# Walking through a minibinder interface on a DUF4864 domain-containing protein

The binder covers a surface made of one target helix, a nearby strand and a loop that runs into another helical stretch. The target is a DUF4864 domain-containing protein, possibly a single domain of it, and the binder is a helical miniprotein of 66 residues.

Target sequence: MPRRHSHFCSRFLAPLLAALALGGALHSAQADTLKTEAEVRALADKVMAEAGAGRTDDAYGLLSPYSLVDIRALENARTQARSSRMAIEALVGNSVGYEFIRSEKVGQSLLKLTYIEKTERQAIPWMFIFYKAPTGWAVSTFSNGADVDALFDH

Starting binder: MTPEELARFQEKLDERLDAADSELDKEGIRDLMRQIAADPEALRRILEPALGPKTAEQKIAELSPP

The two are predicted to dock like this:
């Protein structure tokens, strides 16, 4: 609370990061991993192709084997996405595609890929953070639905 | 949500219900219609994580033209 950035302090990410760091056992005990950054990009491209085709549940299904997120948490997120999708589409229309926005690295072990899903009336940001575990790259965090303004605060 | 915003949103869901081609999708839309009718403010809680708070408010405001 003493920081000037209290609005994005630990309340935004701390519980999720702590749970991931302390989880120990991965959802598959050994998440499938990808050997190269090119394979990481190819996976994210496939996930976004499904999302951009309006097959959001299939997008989650492609990502799931490579995720360090606990399987129950991932299934809850997938169920919530199915539910919220209908409200979103009623307001912004159907998905019509996607676009890759940028790749960002921090050190050698963290890679962030940013996309938009294109709908008839709205861009929806999607973000993936991959972590290079000893066995290879796996998804550490992903999200969709940040305000599009955030894409401009690079 | 105003009564006008609620009615307009339910009208959009009705259109999508008519266009849906699977019973799973239809039942999902009906469930959403019931949820929003019982608690109109639930729409904000659904939209904000999915679109961000600024975009969510804009889309809700567009349901109630001036």

The target helix presents nonpolar Met86, Ala87, Ile88, Ala90, Leu91 and Val92 among polar Arg82, Ser83, Ser84 and Glu89. The strand adds Gln122 and Ile124, and the stretch from Gly145 to Asp149 offers backbone groups and acidic side chains. Residues numbered above 66 always belong to the target.

Each round changes the parent, the best binder so far, and is compared with it. Every structure, gain, loss and tie here is computed rather than measured.

## Round 1: Lys12→Phe + Leu47→Thr + Lys59→Leu

This variant scores far below the parent and is dropped. It has no reliable pose to inspect. In the parent, the binder's Lys12 rests on Ala90, Lys59 on Leu91 and Val92, and Leu47, in helix 3, on Ala87, Ile88 and Leu91. A short, polar threonine may cover that greasy patch poorly, though the three changes cannot be separated.

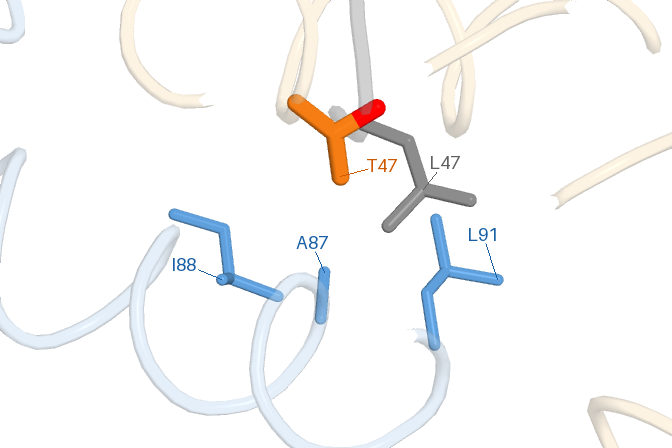
Leu47→Thr beside Ala87, Ile88 and Leu91, with the old side chain gray, the new one orange and target residues blue. Only one of the repeated predictions is pictured each time, with dashes for its possible hydrogen bonds; the description keeps to bonds found in a majority of the models.

## Round 2: Phe9→Val + Asp25→Tyr

The pair brings a large predicted loss and is discarded. The parent's Phe9, in helix 1, lies against Ala87 and Leu91, while Asp25, in helix 2, only grazes Met86. Valine shortens one side chain and tyrosine replaces a charge with a bulky ring, but with no dependable pose neither can be singled out.

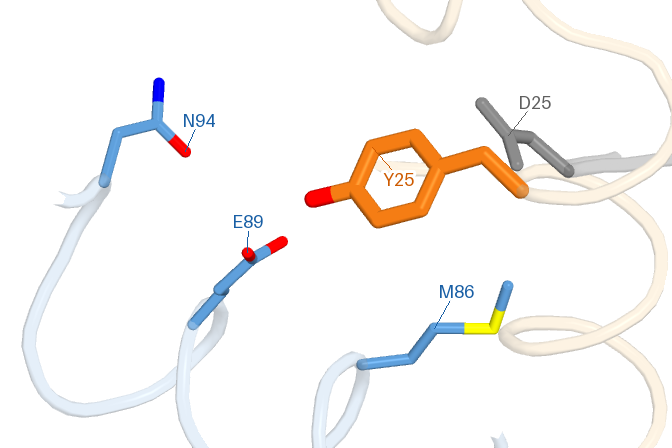
Asp25→Tyr near the target's Met86, Glu89 and Asn94, with the variant laid onto the parent's pose.

## Round 3: Arg16→Asn + Leu51→Ile

These changes rank far lower, so the parent stays. The variant's placement is uncertain. In helix 1 of the parent, Arg16 forms a salt bridge with Glu89, hydrogen-bonds to Asn94 and leans on Ala90; asparagine has neither its charge nor its reach. Isoleucine also reshapes the binder's loop residue 51, which had touched Ile124.

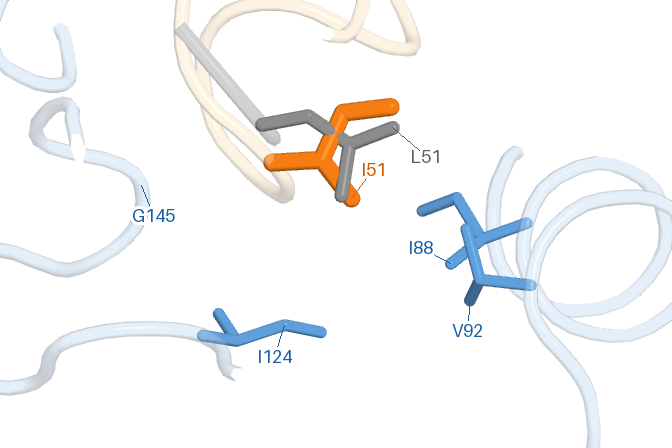
Leu51→Ile with the target's Ile88, Val92, Ile124 and Gly145.

## Round 4: Gly28→Ala + Leu32→Val

Together these changes are predicted to improve binding, and the variant becomes the parent. Both sit in helix 2. Gly28 only brushed Met86, whereas Ala28 meets Arg82. Val32 keeps leucine's contact with Ala87 but trades Met86 for Ser83. Elsewhere, the binder's Asp31 gains a hydrogen bond to Ser83 and Lys59 reaches Gln122, while Leu47 leaves Ala87.

Alanine favors helices more than glycine does, and the smaller valine may let the two helices settle together. Either could contribute.

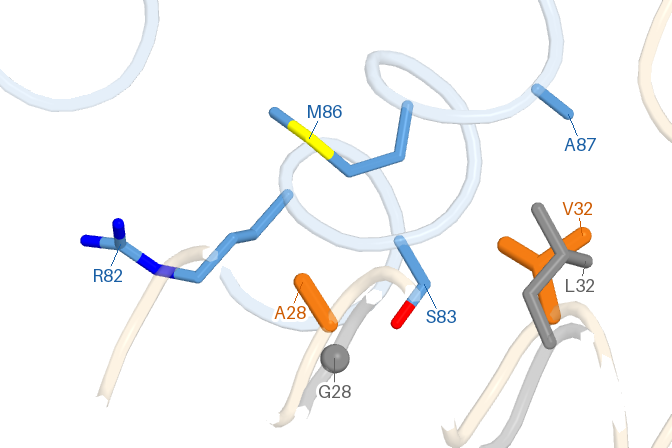
Gly28→Ala and Leu32→Val against the target's Arg82, Ser83, Met86 and Ala87.

## Round 5: Asp25→Asn + Ala50→Lys + Lys59→Gln

This set is predicted to impair binding severely and is not kept. No trustworthy pose emerges. It removes the charge of Asp25, puts a long charged chain where Ala50 meets Ile88, and shortens Lys59, which in helix 4 spans Leu91, Val92 and Gln122. This round alone cannot say which matters.

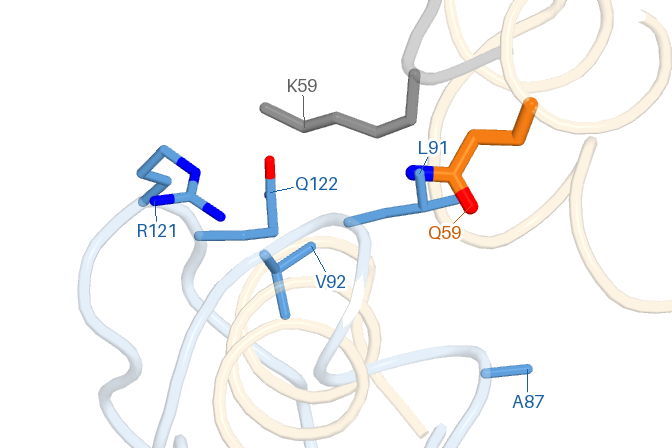
Lys59→Gln near the target's Leu91, Val92 and Gln122, with the variant laid onto the parent's pose.

## Round 6: Asp25→Asn

On its own, this change scores far below the parent and is rejected. Asp25 hardly reached Met86, and Asn25 has no stable target contact, yet the binder shifts. Phe9 loses Leu91, Lys12 loses Ala90 and Arg16 stops lying against Glu89. Instead, the binder's Leu13 meets Met86, and its Lys26 meets Ala90 and Asn94.

The faint original contact cannot explain such a loss; perhaps the negative charge helps organize the binder itself. This change could be enough to account for round 5.

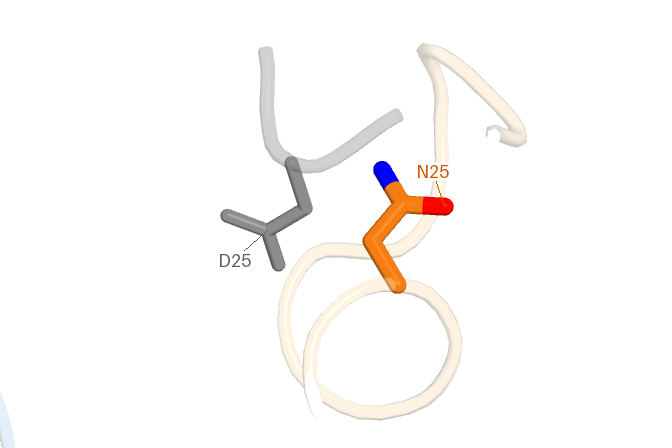
Asp25→Asn with the old binder laid onto the new pose, and no target residue close enough to be drawn.

## Round 7: Arg16→Asn + Ile46→Ser + Lys54→Val

A large predicted loss leaves the parent in place. The pose is unreliable, but the chemistry removed is clear: Arg16 can no longer pair its charge with Glu89, nor Lys54 with Asp149. Serine also strips most of the side chain with which Ile46 touched Ser84.

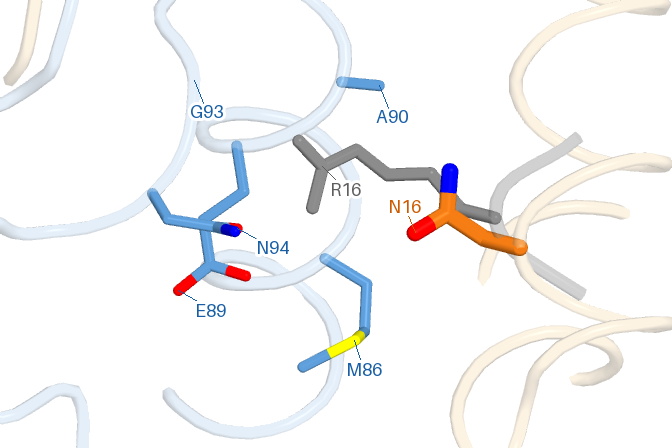
Arg16→Asn near the target's Glu89, Ala90 and Asn94, with the variant laid onto the parent's pose.

## Round 8: Leu43→Ala + Ile46→Leu + Leu47→Glu

The trio is predicted to destabilize the complex greatly and is set aside. All three lie in helix 3, where Leu43 skimmed Ala87, Ile46 touched Ser84 and Leu47 covered Ile88 and Leu91. Burying glutamate's charge against those last two would be costly, a plausible cause that the uncertain pose cannot confirm.

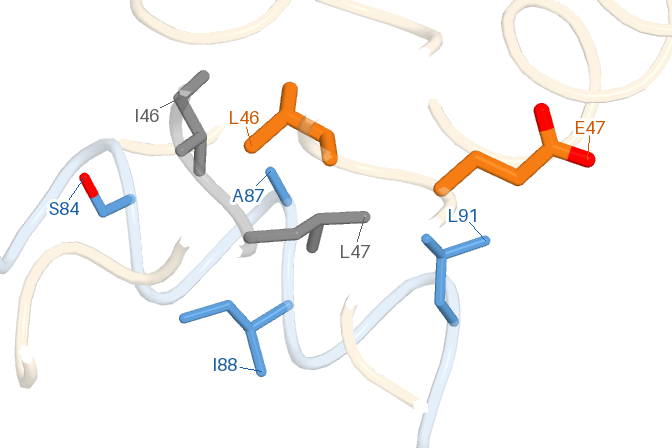
Ile46→Leu and Leu47→Glu near the target's Ser84, Ile88 and Leu91, with the variant laid onto the parent's pose.

## Round 9: Lys12→Leu + Thr55→Ile

This variant ranks about level with the parent, which stays. Leu12 still touches Ala90, and Ile55 still touches Gln122. The binder's Leu43 gains Leu91, but Lys54 loses its hold on Asp147, including a backbone hydrogen bond. Greasier side chains on the same partners bring no evident net benefit.

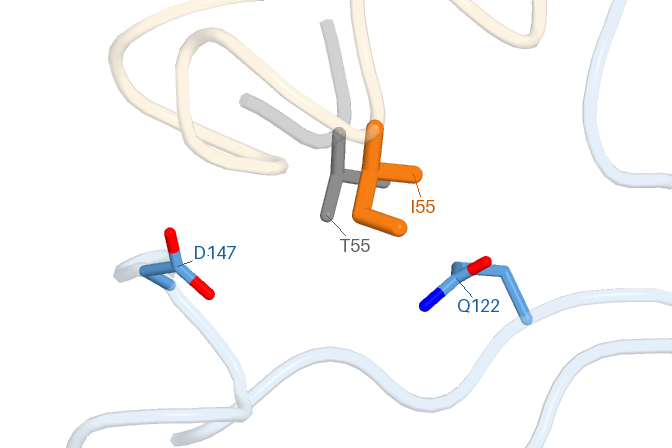
Thr55→Ile beside the target's Gln122 and Asp147.

## Round 10: Ala28→Pro + Leu51→Val + Leu63→Phe

The combination falls far lower in the ranking and is dropped, with no credible pose. Proline lacks the backbone NH that a helix uses, so it may distort helix 2 where Ala28 meets Arg82. Valine offers less reach toward Ile124, and phenylalanine adds bulk where Leu63 touched Leu91.

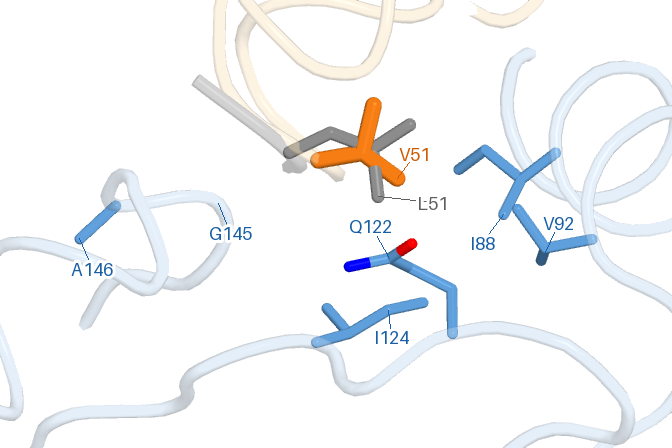
Leu51→Val with the target's Ile88, Val92, Gln122 and Ile124.

## Round 11: Phe9→Tyr + Leu24→Lys

The predicted effect is neutral, and neither change is adopted. Tyr9 keeps Leu91, adds Ala90 and hydrogen-bonds to the backbone of Ala87, while Ile46 picks up Ala87. Lys24 lies against Arg82 as leucine did, but brings like charges together. The new bond and the repulsion may cancel, or both may matter little.

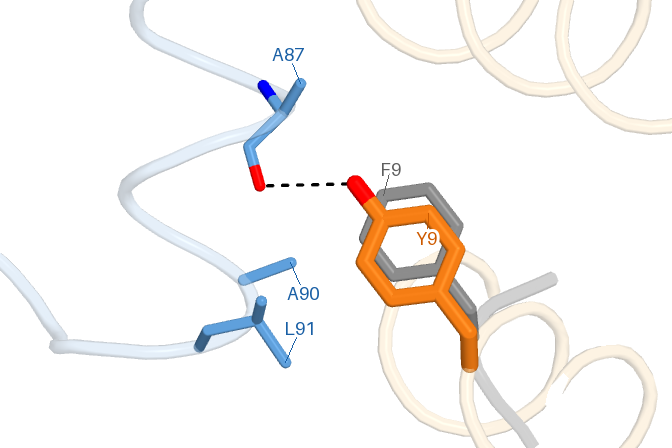
Phe9→Tyr beside the target's Ala87, Ala90 and Leu91.

## Round 12: Ala28→Pro + Asp31→Glu + Leu47→Arg

This variant scores far below the parent and goes no further. Its position on the target is unresolved. Proline again interrupts helix 2, glutamate lengthens the side chain that bonded to Ser83, and arginine brings charge to Ile88 and Leu91. Every polar replacement of Leu47 has accompanied a large loss, though never alone.

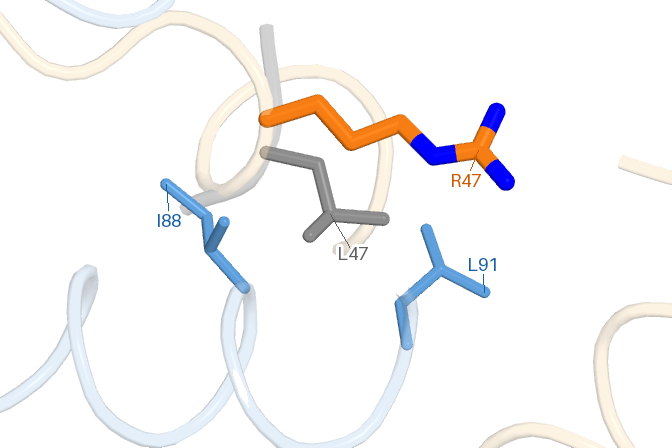
Leu47→Arg beside the target's Ile88 and Leu91.

## Round 13: Leu51→Phe + Lys59→Gln

The pair is predicted to impair binding, so the parent is retained. Phe51 keeps Ile124, extends to Ile88 and Val92, and forms a backbone hydrogen bond with Asp147. Gln59 keeps Val92 but gives up Leu91 and Gln122. The ring's wider coverage may not repay that retreat, although neither change is tested separately.

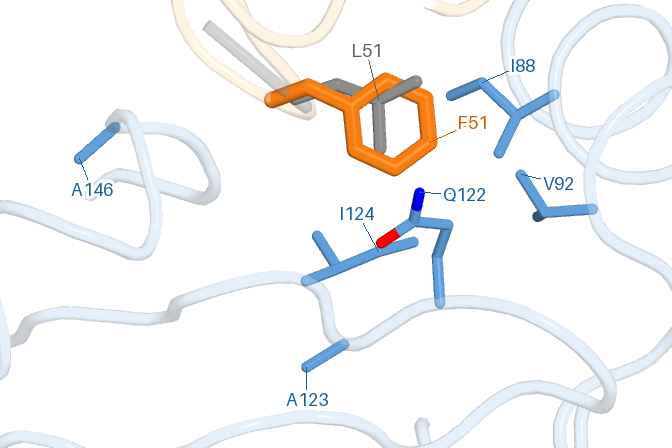
Leu51→Phe among the target's Ile88, Val92, Gln122 and Ile124.

## Round 14: Val32→Arg

This single change gives a large predicted loss and is rejected. Arg32 keeps valine's contacts with Ser83 and Ala87 and hydrogen-bonds to Ser83, including its backbone, while Asp25 settles against Met86. However, Asp31 loses its own bond to Ser83, and Ala28 leaves Arg82. A long, charged side chain probably fits this close helix contact badly, despite its new bonds.

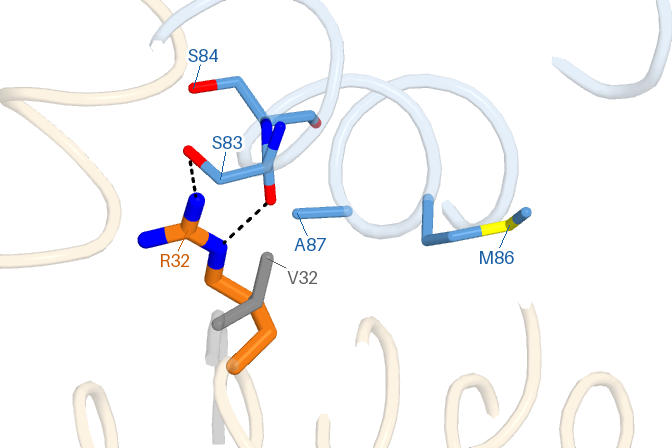
Val32→Arg against the target's Ser83, Ser84, Met86 and Ala87.

## Round 15: Lys12→Phe + Lys59→Trp

The two aromatics score about the same as the parent and are not carried forward. Phe12 trades Ala90 for Leu91. Trp59 keeps Leu91 and Val92, reaches Arg121 and hydrogen-bonds to Gln122. The binder's Phe9 gains Ala90 and its Ile46 gains Ala87. Both changed positions seem to have room for bulk, but the extra contact earns nothing overall.

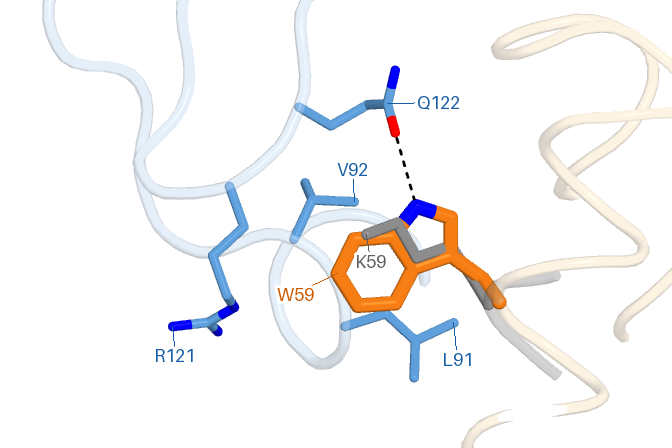
Lys59→Trp with the target's Leu91, Val92, Arg121 and Gln122.

## Round 16: Ala50→Lys

Predicted binding is essentially unchanged, and the parent stays. At the end of helix 3, Lys50 keeps alanine's contact with Ile88 and hydrogen-bonds to Asn144, including its backbone, while Lys59 loses Gln122. Lysine is tolerated here, which makes it an unlikely main cause of the loss in round 5.

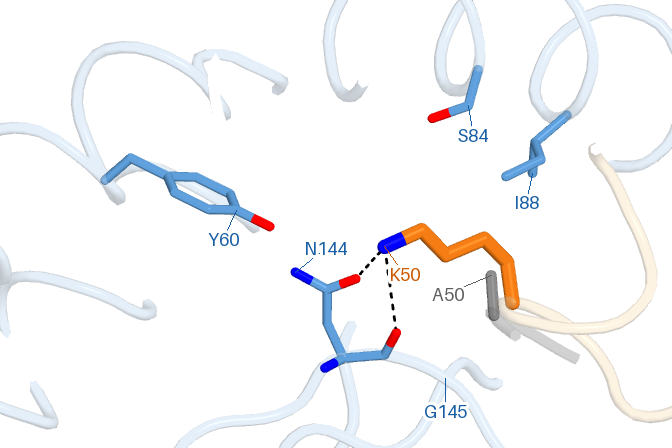
Ala50→Lys near the target's Ile88, Asn144 and Gly145.

## Round 17: Pro49→Arg + Leu51→Phe + Lys59→Gln

This set ranks higher than the parent and replaces it. Pro49 only brushed Asn144 and Gly145, whereas Arg49 makes a backbone-to-backbone hydrogen bond with Ala146. Phe51 extends from Ile124 to Ile88, Val92 and Gln122, and Gln59 again keeps only Val92. Elsewhere, Lys12 and Leu43 gain Leu91 and Asp25 gains Met86, while Leu47 loses Ile88 and Lys54 loses Asp147.

The only difference from round 13 is Pro49→Arg, so that change turns a loss into a gain in this background. Since the new bond uses backbone atoms, freeing the chain from proline may matter more than adding arginine's charge.

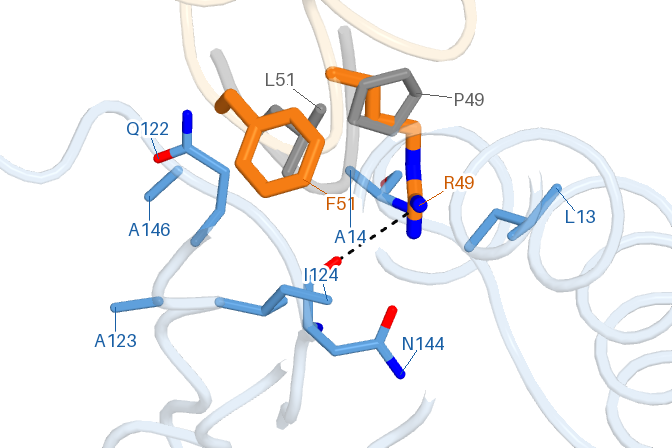
Pro49→Arg and Leu51→Phe near the target's Gln122, Ile124, Asn144 and Ala146.

## Round 18: Phe9→Leu

Leucine here is predicted to stabilize the complex and is kept. Phe9 lay against Ala87 and Leu91, but Leu9 only grazes Leu91. Lys12 loses Ala90 and Leu91, and Leu43 loses Leu91. In exchange, Ala28 gains Met86, Gln35 hydrogen-bonds to Ser83 and Leu47 regains Ile88. The local contacts do not explain the gain; removing the ring may let helices 2 and 3 seat better.

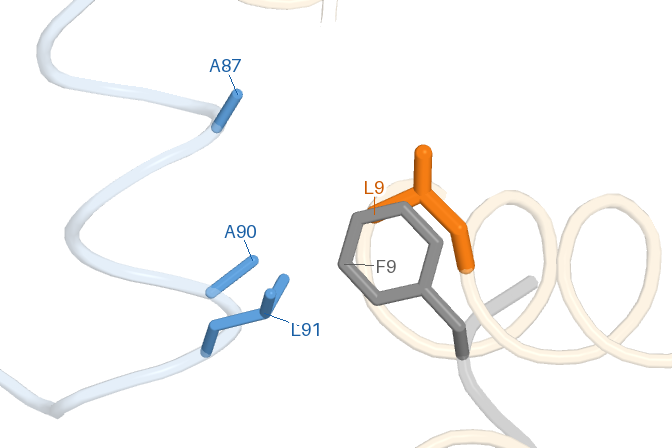
Phe9→Leu beside the target's Ala87, Ala90 and Leu91.

## The resulting binder

The best design carries Phe9→Leu + Gly28→Ala + Leu32→Val + Pro49→Arg + Leu51→Phe + Lys59→Gln. It scores far above the starting binder, and its interface is predicted with confidence.

Final binder: MTPEELARLQEKLDERLDAADSELDKEAIRDVMRQIAADPEALRRILERAFGPKTAEQQIAELSPP

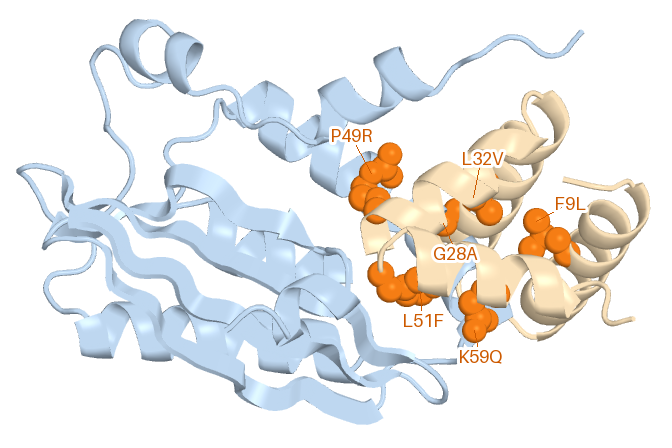
The final complex, with the target pale blue, the binder pale orange and side chains that differ from the start as orange spheres.

## What this target wants from a binder

Along the target helix, the predictions favor a close, mostly nonpolar fit. Binder positions 28 and 32 suit compact side chains, alanine and valine, facing Arg82, Ser83, Met86 and Ala87. Ile29 covers Met86, Ile46 and Leu47 cover Ile88, and Leu47 also reaches Leu91. At position 9, leucine is preferred to phenylalanine in the final background.

Polar contacts flank this core: the binder's Asp31 and Gln35 bond to Ser83, Arg16 to Glu89 and Asn94, and Lys54 to Asp149. Near the target's loop, the favored arrangement pairs backbone with backbone, binder residues 49 and 50 with Ala146 and residue 51 with Val148. Phe51 bridges Val92, Gln122 and Ile124, but it and Gln59 are favored only alongside Arg49.

The clearest predicted penalties come from neutralizing Asp25 and placing arginine at 32. Polar residues at 47, proline at 28 and loss of Arg16 also look risky, though they appear only in combinations. Extra bulk or hydrogen bonds at 12, 50 and 59 bring no predicted gain in the variants that add them, so a new contact is best judged by what happens to the rest of the interface.